# Designing an antibody against a Shewanella orphan protein

How does an antibody grip a surface whose side chains are already comfortable in water? This site on an orphan protein from Shewanella is mostly loops and helices, with charged and polar groups surrounding a few hydrophobic ones. Burying a polar group strips away its water, so the binder needs to offer a partner in return.

Target sequence: MIGTQQASTCFYLPTPPELTEKWSHLDVDATQALIELNGNHWRKVLTIMAKIVVKEQDWRQYRDRHLLKQGESIAIGANNLCREAQLHIICGKKSADDLNLDSAEFVPLDMQGTSLLKHPNKDIYLCPYLDYRQFPNIQINLLRQALGLAPLN

Starting antibody Fv: VH: QVQLVQSGAEVKKPGASVKVSCKGSGYKFKYRNIHWVRQAPGQRLEWIGEIDPNDGDTKYNQKFKGRVTLTVDISASTAYMELSSLRSEDTAVYYCARQLSPVELNDALDIWGQGTLVTVSS VL: DVVMTQSPLSLPVTPGEPASISCRSSQSLLQSDGKNDLNWYLQKPGQSPQLLIYGASTRASGVPDRFSGSGSGTDFTLKISRVEAEDVGVYYCMQDIQRPFTFGQGTKVEIK

Computed backbone of the complex, before any changes:
């Protein structure tokens, strides 16, 4: 688990980033240090996470200053949903399979596609992996709309 | 239309083994844990163990550890319980049961097989 | 192991009257998320058990609304607002807070 166990939003990813022994999600520059060690792949992961959850327009400030401090956690290769979280964002088919989630029980957010699905009775979302080829800005804004958030410009 | 169908009744002598099958239909078998529960005549229900068909992970009631083996055949949508070194007190109806969806964050048993009577008599 | 204790063990009823069954656990079933890991089953004569209530108070699919569950921590209650003839059988509570899962002794509900 990266971030706090008490976070209200949990992202579920299949593989962890590289982290130093001294790294903490509470460090002032935590996300910048994580990006520096892991490169462009994790910069995109953290950017898409910030774009999904930010309540204002400035997702860059949120990513750099606030992400993973209080409101969000990342569960890596999890086999169970985090009980303390209210919002569950399942990233990629492997993460959904590890949790034994059957996509047939979920409903599409997009009438033409099946890449974004929501459970009819729970705040559980099946999403693409956090990569712009699979999760472009138009789909990020579709998810934001489902979460009651304004679209990003 | 979701159902679990178990193999038929068995009569065994003490010291023998029994293997009960449980075939699931009407749902994706690999996405729900299968539990095994028994009920001796006039007794309460007793949990034996569970298996996750997705990875074969098992958990056993310590009372039965060493005598019980749970397995699955995913291609056949079938779970198996094997109980060895049978004793007269193992005479019971054995049930398989399906765990609730992971989204419920609860391990209640929502679909039960019809039960398999295993009689152990000398 | 968590010990589950039901009362009464036998409950004769007249159809149309309410019924109430108590279940007590030897330790708290309350999880860190505020949910209780207590479930209720009905085993009708000659049948396998069927799930009635899970999470102390959530009715399973297809269960009539005359069945309701309540309680928290160590004390739980199943209520039947108006007993019907088809409600006869043995009612079991079960905890799933830890392995092994354990059941109460059962409460036999029967027509007077």
């Amino acid at each position: 688990m990266i971030g706090t166990q008490q976070a209200s939003t949990c992202f579920y990813l299949p593989t962890p980033p590289e982290l130093t022994e001294k790294w903490s999600h509470l460090d002032v520059d935590a996300t910048q240090a994580l990006i520096e060690l892991n490169g462009n792949h994790w910069r995109k992961v953290l950017t898409i996470m910030a774009k999904i959850v930010v309540k204002e327009q400035d997702w860059r400030q949120y990513r750099d200053r606030h992400l993973l401090k209080q409101g969000e956690s990342i569960a890596i290769g999890a086999n169970n949903l985090c009980r303390e979280a209210q919002l569950h964002i399942i990233c990629g088919k492997k993460s959904a399979d590890d949790l034994n989630l059957d996509s047939a029980e979920f409903v599409p957010l997009d009438m033409q596609g099946t890449s974004l699905l929501k459970h009819p009775n729970k705040d559980i979302y099946l999403c693409p992996y956090l990569d712009y080829r699979q999760f472009p800005n138009i789909q990020i804004n579709l998810l934001r709309q489902a979460l009651g958030l304004a679209p990003l410009n | 239309q979701v159902q679990l169908v178990q193999s038929g009744a068995e009569v065994k002598k003490p010291g023998a083994s029994v293997k009960v099958s449980c075939k699931g239909s009407g749902y994706k078998f690999k996405y729900r844990n299968i539990h095994w529960v028994r009920q001796a005549p006039g007794q309460r229900l007793e949990w034996i163990g569970e298996i996750d068909p997705n990875d074969g992970d098992t958990k056993y009631n310590q009372k039965f550890k060493g005598r019980v083996t749970l397995t699955v055949d995913i291609s056949a949508s079938t779970a198996y319980m094997e109980l060895s070194s049978l004793r007269s007190e193992d005479t019971a109806v054995y049930y398989c049961a399906r765990q609730l969806s992971p989204v419920e964050l609860n391990d209640a048993l929502d679909i039960w097989g019809q039960g398999t009577l295993v009689t152990v008599s000398s | 192991d968590v010990v589950m204790t039901q009362s009464p063990l036998s409950l004769p009823v007249t159809p149309g009257e309410p019924a109430s069954i108590s279940c007590r656990s030897s330790q708290s079933l309350l999880q860190s998320d505020g949910k209780n890991d207590l479930n209720w089953y009905l085993q009708k004569p000659g049948q396998s058990p069927q799930l009635l209530i899970y999470g102390a108070s959530t009715r399973a699919s297809g269960v009539p609304d005359r069945f309701s569950g309540s309680g928290s921590g160590t004390d739980f209650t199943l209520k039947i607002s108006r007993v019907e003839a088809e409600d006869v059988g043995v009612y079991y509570c079960m905890q799933d807070i830890q392995r092994p899962f354990t059941f109460g002794q059962g409460t036999k509900v029967e027509i007077k």

All structures here are computed, so every binding outcome is a prediction rather than a measurement. H: and L: mark the antibody's heavy and light chains, target residues have no prefix, and numbering is sequential along each chain.

At the start, CDR-H1 and CDR-H2 meet the target around D97 and N100, and CDR-L1 faces R83 and E84. CDR-H3 reaches L81, H119, K122 and I124. Each trial edits the running best, initially this design.

## Trial 1: H:R32H and H:N54Y

Would H:R32H with H:N54Y mature affinity?

Prediction: No, affinity erodes sharply.

H:R32 starts in a salt bridge with E105, while H:N54 hydrogen-bonds to N100 and the D97 backbone. The variant cannot be placed reliably. Mostly neutral histidine may weaken the charge pairing, or tyrosine may fit the polar contacts poorly.

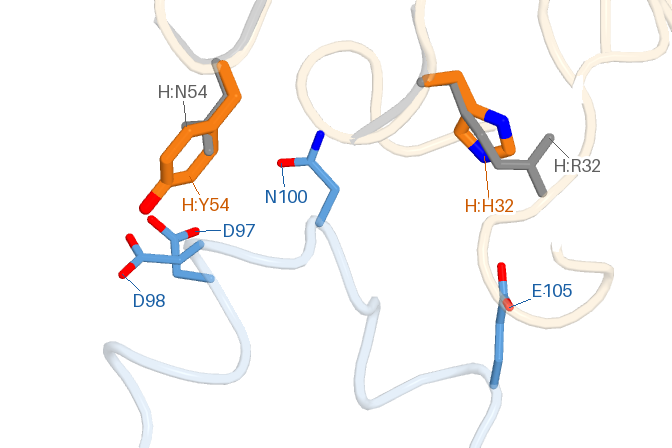
H:R32H and H:N54Y are overlaid on the earlier pose near D97, N100 and E105, with old side chains gray, new ones orange and target residues blue. Here and below, any dashes link polar atoms that lie close in one sampled model; some don't hold up in repeat predictions, and the text doesn't count them.

## Trial 2: H:V103G and L:S32Y

How do H:V103G and L:S32Y change binding?

Prediction: They erode it severely.

H:V103 rests against H119 and I124, and L:S32 hydrogen-bonds to E84. No dependable pose emerges after the edits. Glycine removes a hydrophobic side chain and may loosen the loop, while tyrosine puts its hydroxyl much farther out than serine does.

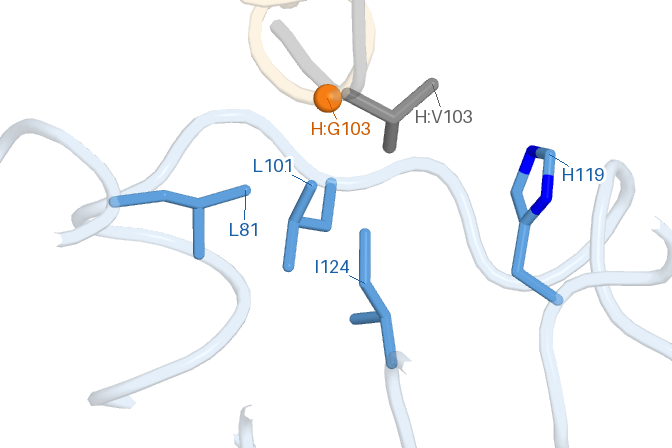
H:V103G is overlaid on the earlier pose near H119 and I124.

## Trial 3: H:D107K and H:L109F

Quick check on H:D107K with H:L109F: gain, loss, or wash?

Prediction: A large loss.

Neither original residue steadily touches the target, and the variant's placement is uncertain, so contacts do not explain this. Reversed charge or added bulk might reshape CDR-H3.

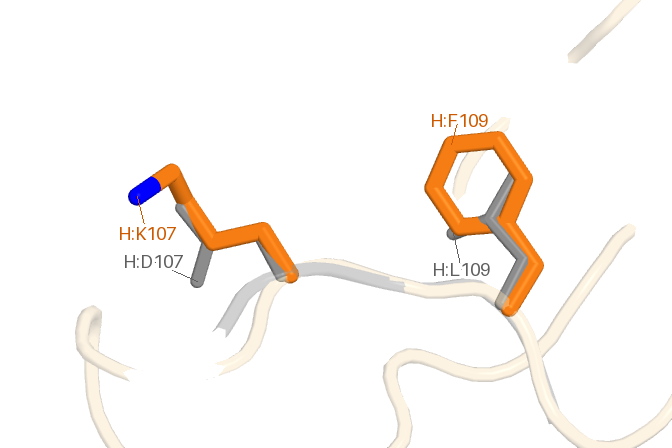
H:D107K and H:L109F are overlaid on the earlier pose, with no target residue close enough to draw.

## Trial 4: H:L105H and L:D33S

Do H:L105H and L:D33S count as affinity-maturing?

Prediction: No, affinity falls steeply.

H:L105 lies against L81, and its backbone hydrogen-bonds to R83, which also forms a salt bridge with L:D33. The variant has no clear binding pose. Serine cannot replace that negative charge, and histidine may suit L81 less well.

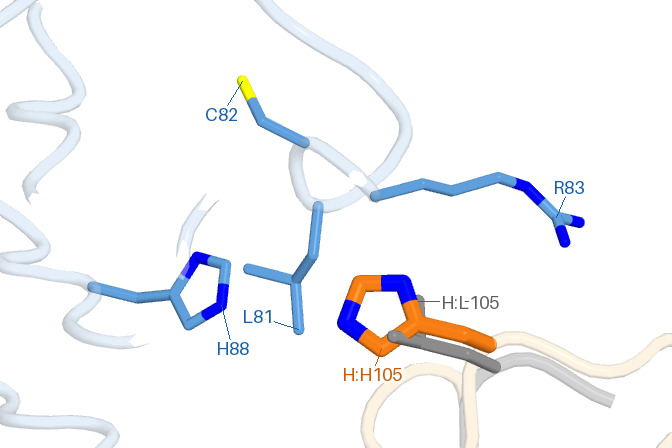
H:L105H is shown with L81, C82, R83 and H88.

## Trial 5: H:Y31G and L:D33F

What do H:Y31G and L:D33F do to binding?

Prediction: They weaken it greatly.

H:Y31 hydrogen-bonds to D97 and lies across N100 and D102. Glycine deletes that ring, while phenylalanine removes the charge that L:D33 offers R83. Either could explain why no convincing complex emerges.

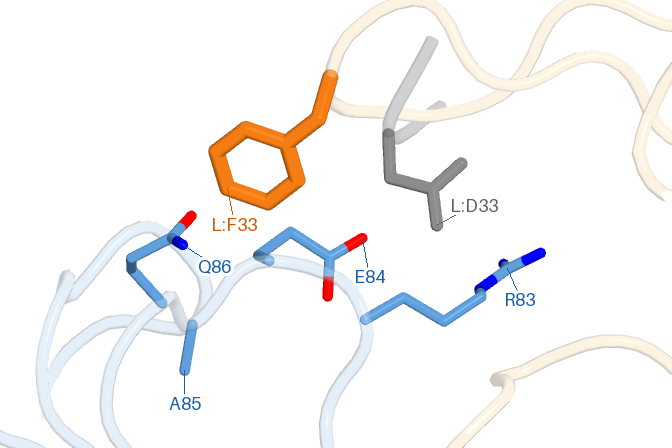
L:D33F is shown with R83 and E84.

## Trial 6: L:Q31Y

Is L:Q31Y a gain, a loss, or a wash?

Prediction: A gain, and the edit enters the running best.

Both side chains lean on R83, but an aromatic ring plausibly gives arginine's flat, charged end a better surface. Elsewhere, H:K28 now touches D102, H:L105 trades its backbone hydrogen bond with R83 for packing, and H:R32 loses its salt bridge to E105. That bridge therefore appears dispensable.

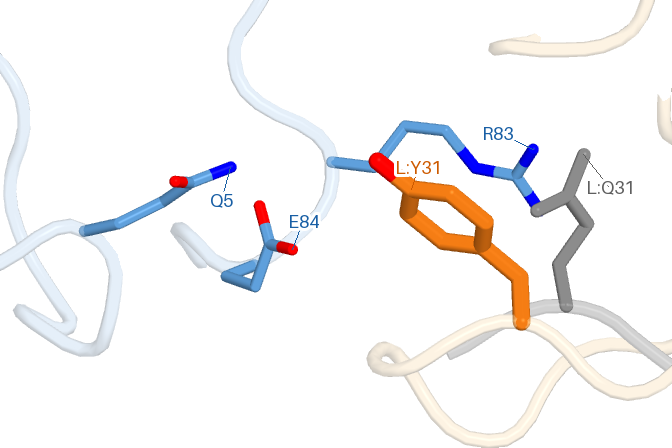
L:Q31Y is shown with R83 and E84.

## Trial 7: H:K30R and H:Y31N

Would H:K30R with H:Y31N improve affinity?

Prediction: No, affinity drops sharply.

In the running best, H:K30 only grazes N100, and arginine does the same. H:Y31 covers N100, L101 and D102, whereas asparagine keeps only N100. Lost coverage is the likelier cause, although the edits are not tested separately.

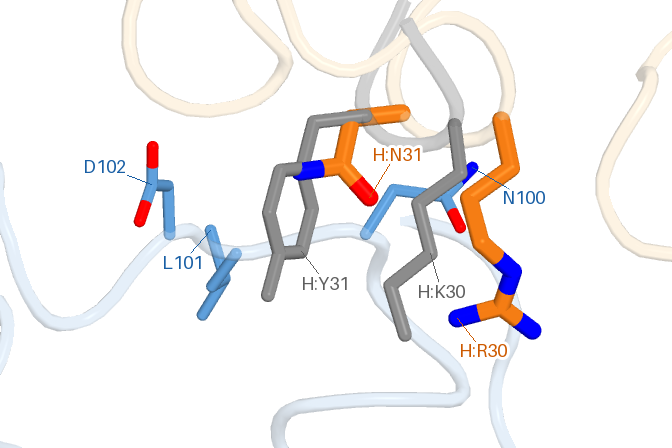
H:K30R and H:Y31N are shown with N100, L101 and D102.

## Trial 8: L:F101Y

Briefly, how does L:F101Y affect binding?

Prediction: It leaves binding about as is, and is not kept.

Neither ring makes lasting contact with the target, so the added hydroxyl apparently finds no partner there.

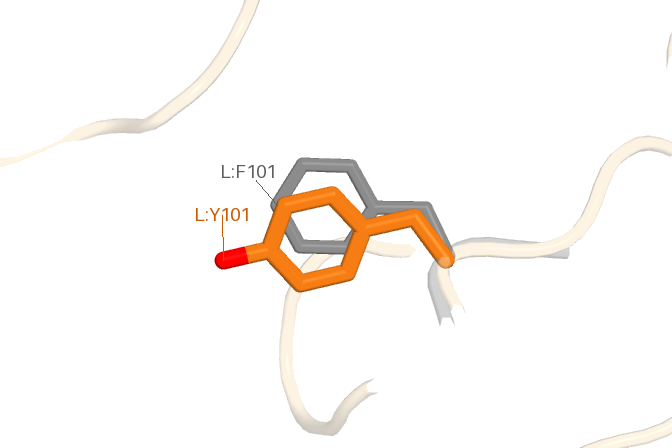
L:F101Y is shown with no target residue close enough to draw.

## Trial 9: H:P102L and H:L105D

Gain, loss, or wash for H:P102L with H:L105D?

Prediction: A heavy loss.

H:P102 sits against N100, and H:L105 against L81 and R83. The variant's contacts cannot be assigned with confidence. Replacing proline may relax a useful bend, while aspartate brings a charge beside hydrophobic L81.

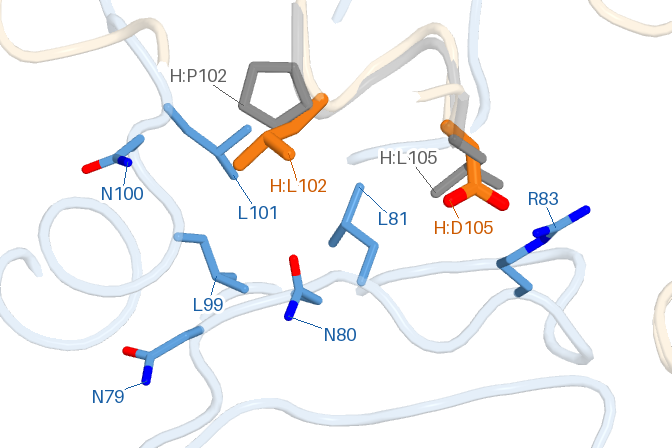
H:P102L and H:L105D are overlaid on the earlier pose near L81, R83 and N100.

## Trial 10: H:L105Q and H:D107E

Is H:L105Q with H:D107E an affinity-maturing change?

Prediction: Yes, and both edits join the running best.

Glutamine preserves the packing against L81 and R83 and adds hydrogen bonds to the backbone of L81 and C82. Its neutral amide seems well suited to exposed peptide groups. H:E107, like the aspartate before it, has no steady target contact, but it could contribute indirectly.

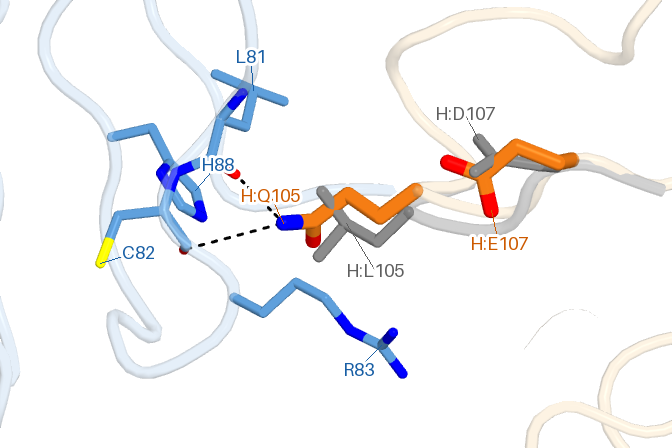
H:L105Q and H:D107E are shown with L81, C82 and R83.

## Trial 11: H:Y31H and H:Q105L

How does binding respond to H:Y31H and H:Q105L?

Prediction: It erodes badly.

Histidine retains D102 but gives up tyrosine's contact with N100 and L101. Leucine still meets L81 and R83, without glutamine's bonds to the target backbone. H:N54 also loses its hydrogen bond to N100, so the damage may come from both regions.

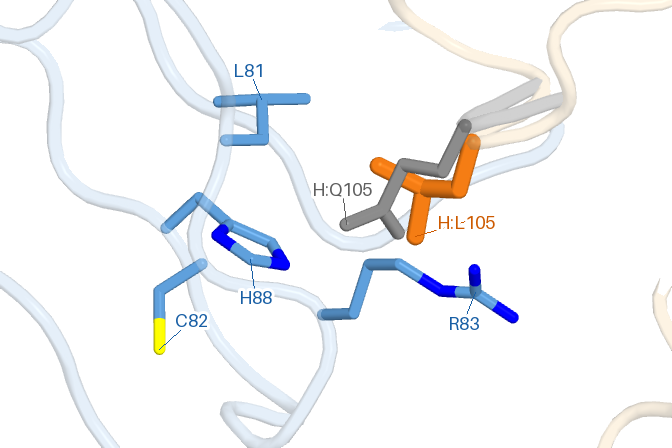
H:Q105L is shown with L81, C82 and R83.

## Trial 12: H:Y31F and H:N54R

Quick check on H:Y31F with H:N54R: gain, loss, or wash?

Prediction: A wash, so neither edit is kept.

Phenylalanine covers N100, L101 and D102 as tyrosine does, suggesting that the ring matters more than the hydroxyl here. Arginine preserves the hydrogen bonds to N100 and the D97 backbone, reaches the D98 backbone too, and lies against both aspartates. The cost of ordering a long, flexible side chain may offset these extra contacts.

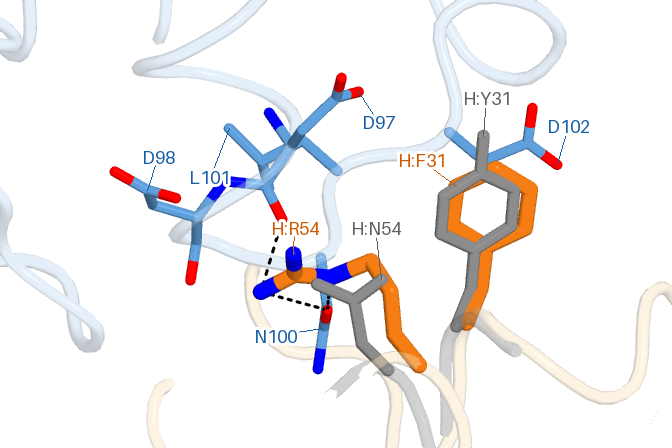
H:Y31F and H:N54R are shown with D97, D98, N100, L101 and D102.

## Trial 13: H:K30Q and H:Q105D

Would H:K30Q with H:Q105D mature affinity?

Prediction: No, it erodes affinity severely.

H:K30 merely brushes N100, whereas H:Q105 bonds to the backbone of L81 and C82. As in trial 9, a variant with aspartate here lacks a reliable pose. A plausible reason is that its short, charged side chain cannot donate hydrogen bonds and is costly to bury beside L81.

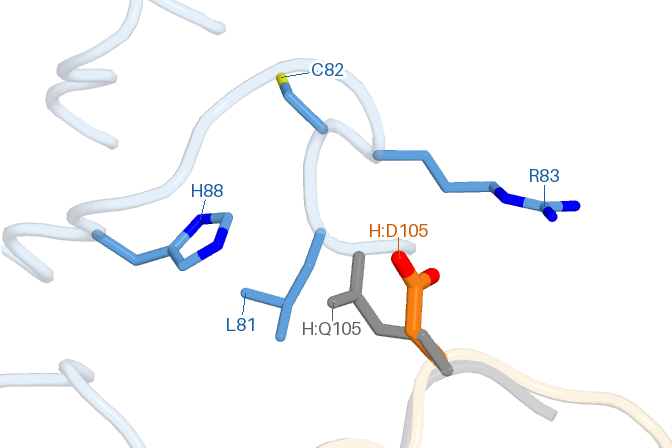
H:Q105D is shown with L81, C82 and R83.

## Trial 14: H:D52N and H:Q105L

In short, what do H:D52N and H:Q105L do to binding?

Prediction: They leave it about level, and the running best stands.

Asparagine keeps aspartate's hydrogen bond to N100. Leucine again sacrifices the bonds to the L81 and C82 backbone, while H:K30 gains a salt bridge with D97. These effects may cancel, or leucine may cost little, which would point to H:Y31H as the main problem in trial 11.

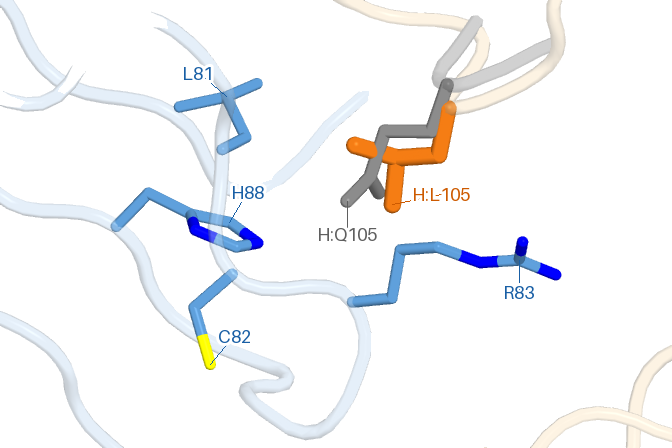
H:Q105L is shown with L81, C82, R83 and H88.

## Trial 15: H:Y31H and H:V103T

Do H:Y31H and H:V103T bring a gain, a loss, or a wash?

Prediction: A large loss.

Threonine keeps valine's contacts with H119 and I124, though it brings a hydroxyl to a largely hydrophobic patch. Histidine again holds D102 while releasing N100 and L101. That repetition casts suspicion on histidine without clearing threonine.

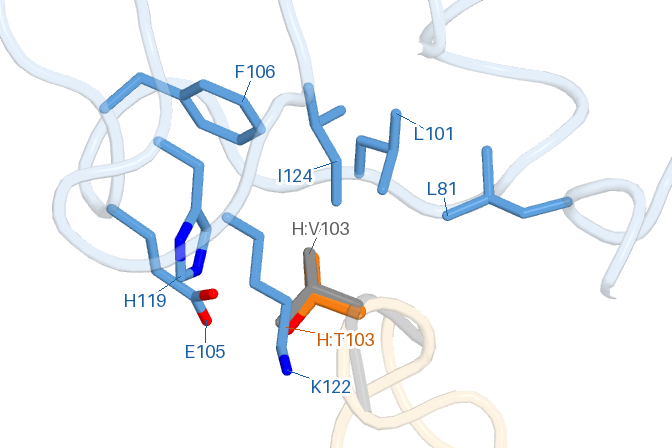
H:V103T is shown with L81, L101, H119 and I124.

## Trial 16: H:D52R and H:D55N

Would H:D52R with H:D55N be considered affinity-maturing?

Prediction: Yes, affinity improves, and both edits are kept.

Arginine exchanges aspartate's hydrogen bond to N100 for bonds to the backbone of N79 and D98, and rests against N79. H:N55 skims N79, where aspartate has no steady contact. H:K30 regains its salt bridge with D97, and H:Y31 both hydrogen-bonds to and presses against that residue. Arginine's reach may help, as may removing negative charge near an acidic helix, which both edits do.

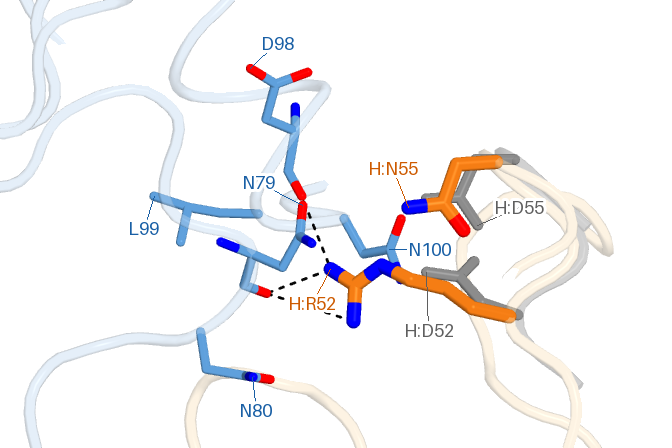
H:D52R and H:D55N are shown with N79, D98 and N100.

## The overall best design

The best design carries L:Q31Y, H:L105Q, H:D107E, H:D52R and H:D55N. It is predicted to bind far better than the start, with a confidently modelled interface.

Final sequence: VH: QVQLVQSGAEVKKPGASVKVSCKGSGYKFKYRNIHWVRQAPGQRLEWIGEIRPNNGDTKYNQKFKGRVTLTVDISASTAYMELSSLRSEDTAVYYCARQLSPVEQNEALDIWGQGTLVTVSS VL: DVVMTQSPLSLPVTPGEPASISCRSSQSLLYSDGKNDLNWYLQKPGQSPQLLIYGASTRASGVPDRFSGSGSGTDFTLKISRVEAEDVGVYYCMQDIQRPFTFGQGTKVEIK

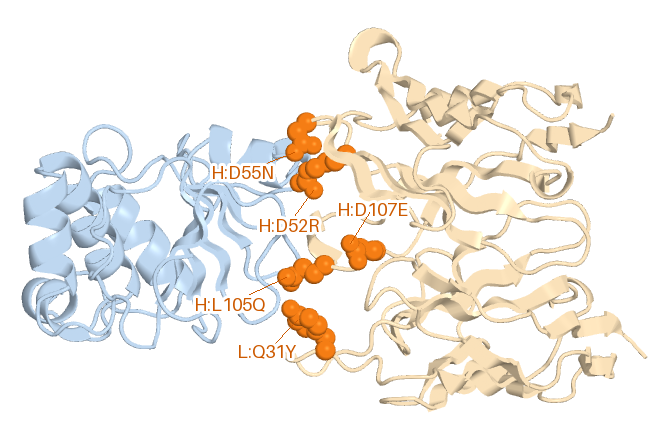
The whole final complex shows the target in pale blue and the binder in pale orange, with side chains that differ from the start as orange spheres.

## What this target wants

Along the acidic stretch from D97 to D102, the predictions favor a six-membered aromatic ring at H:31 with positive charges and hydrogen-bond donors around it. H:K28 and H:K30 supply salt bridges, while H:R52 and H:N54 engage the target backbone.

In CDR-H3, they favor keeping H:P102 against N100, hydrophobic H:V103 against H119 and I124, and acidic H:E104 opposite K122. Glutamine suits H:105, with leucine a workable alternative. Around R83, they favor tyrosine at L:31, the only improvement traced to a single edit, alongside acidic L:D33 and L:D37, with L:S32 bonding to E84.

The predictions argue against glycine, asparagine or histidine at H:31, aspartate or histidine at H:105, a smaller or more polar H:103, and removing the charge at L:33. Charge reversal or extra bulk at H:107 and H:109 also looks risky despite the lack of steady target contact. Because these warnings all come from paired edits, the blame on any single residue remains an inference.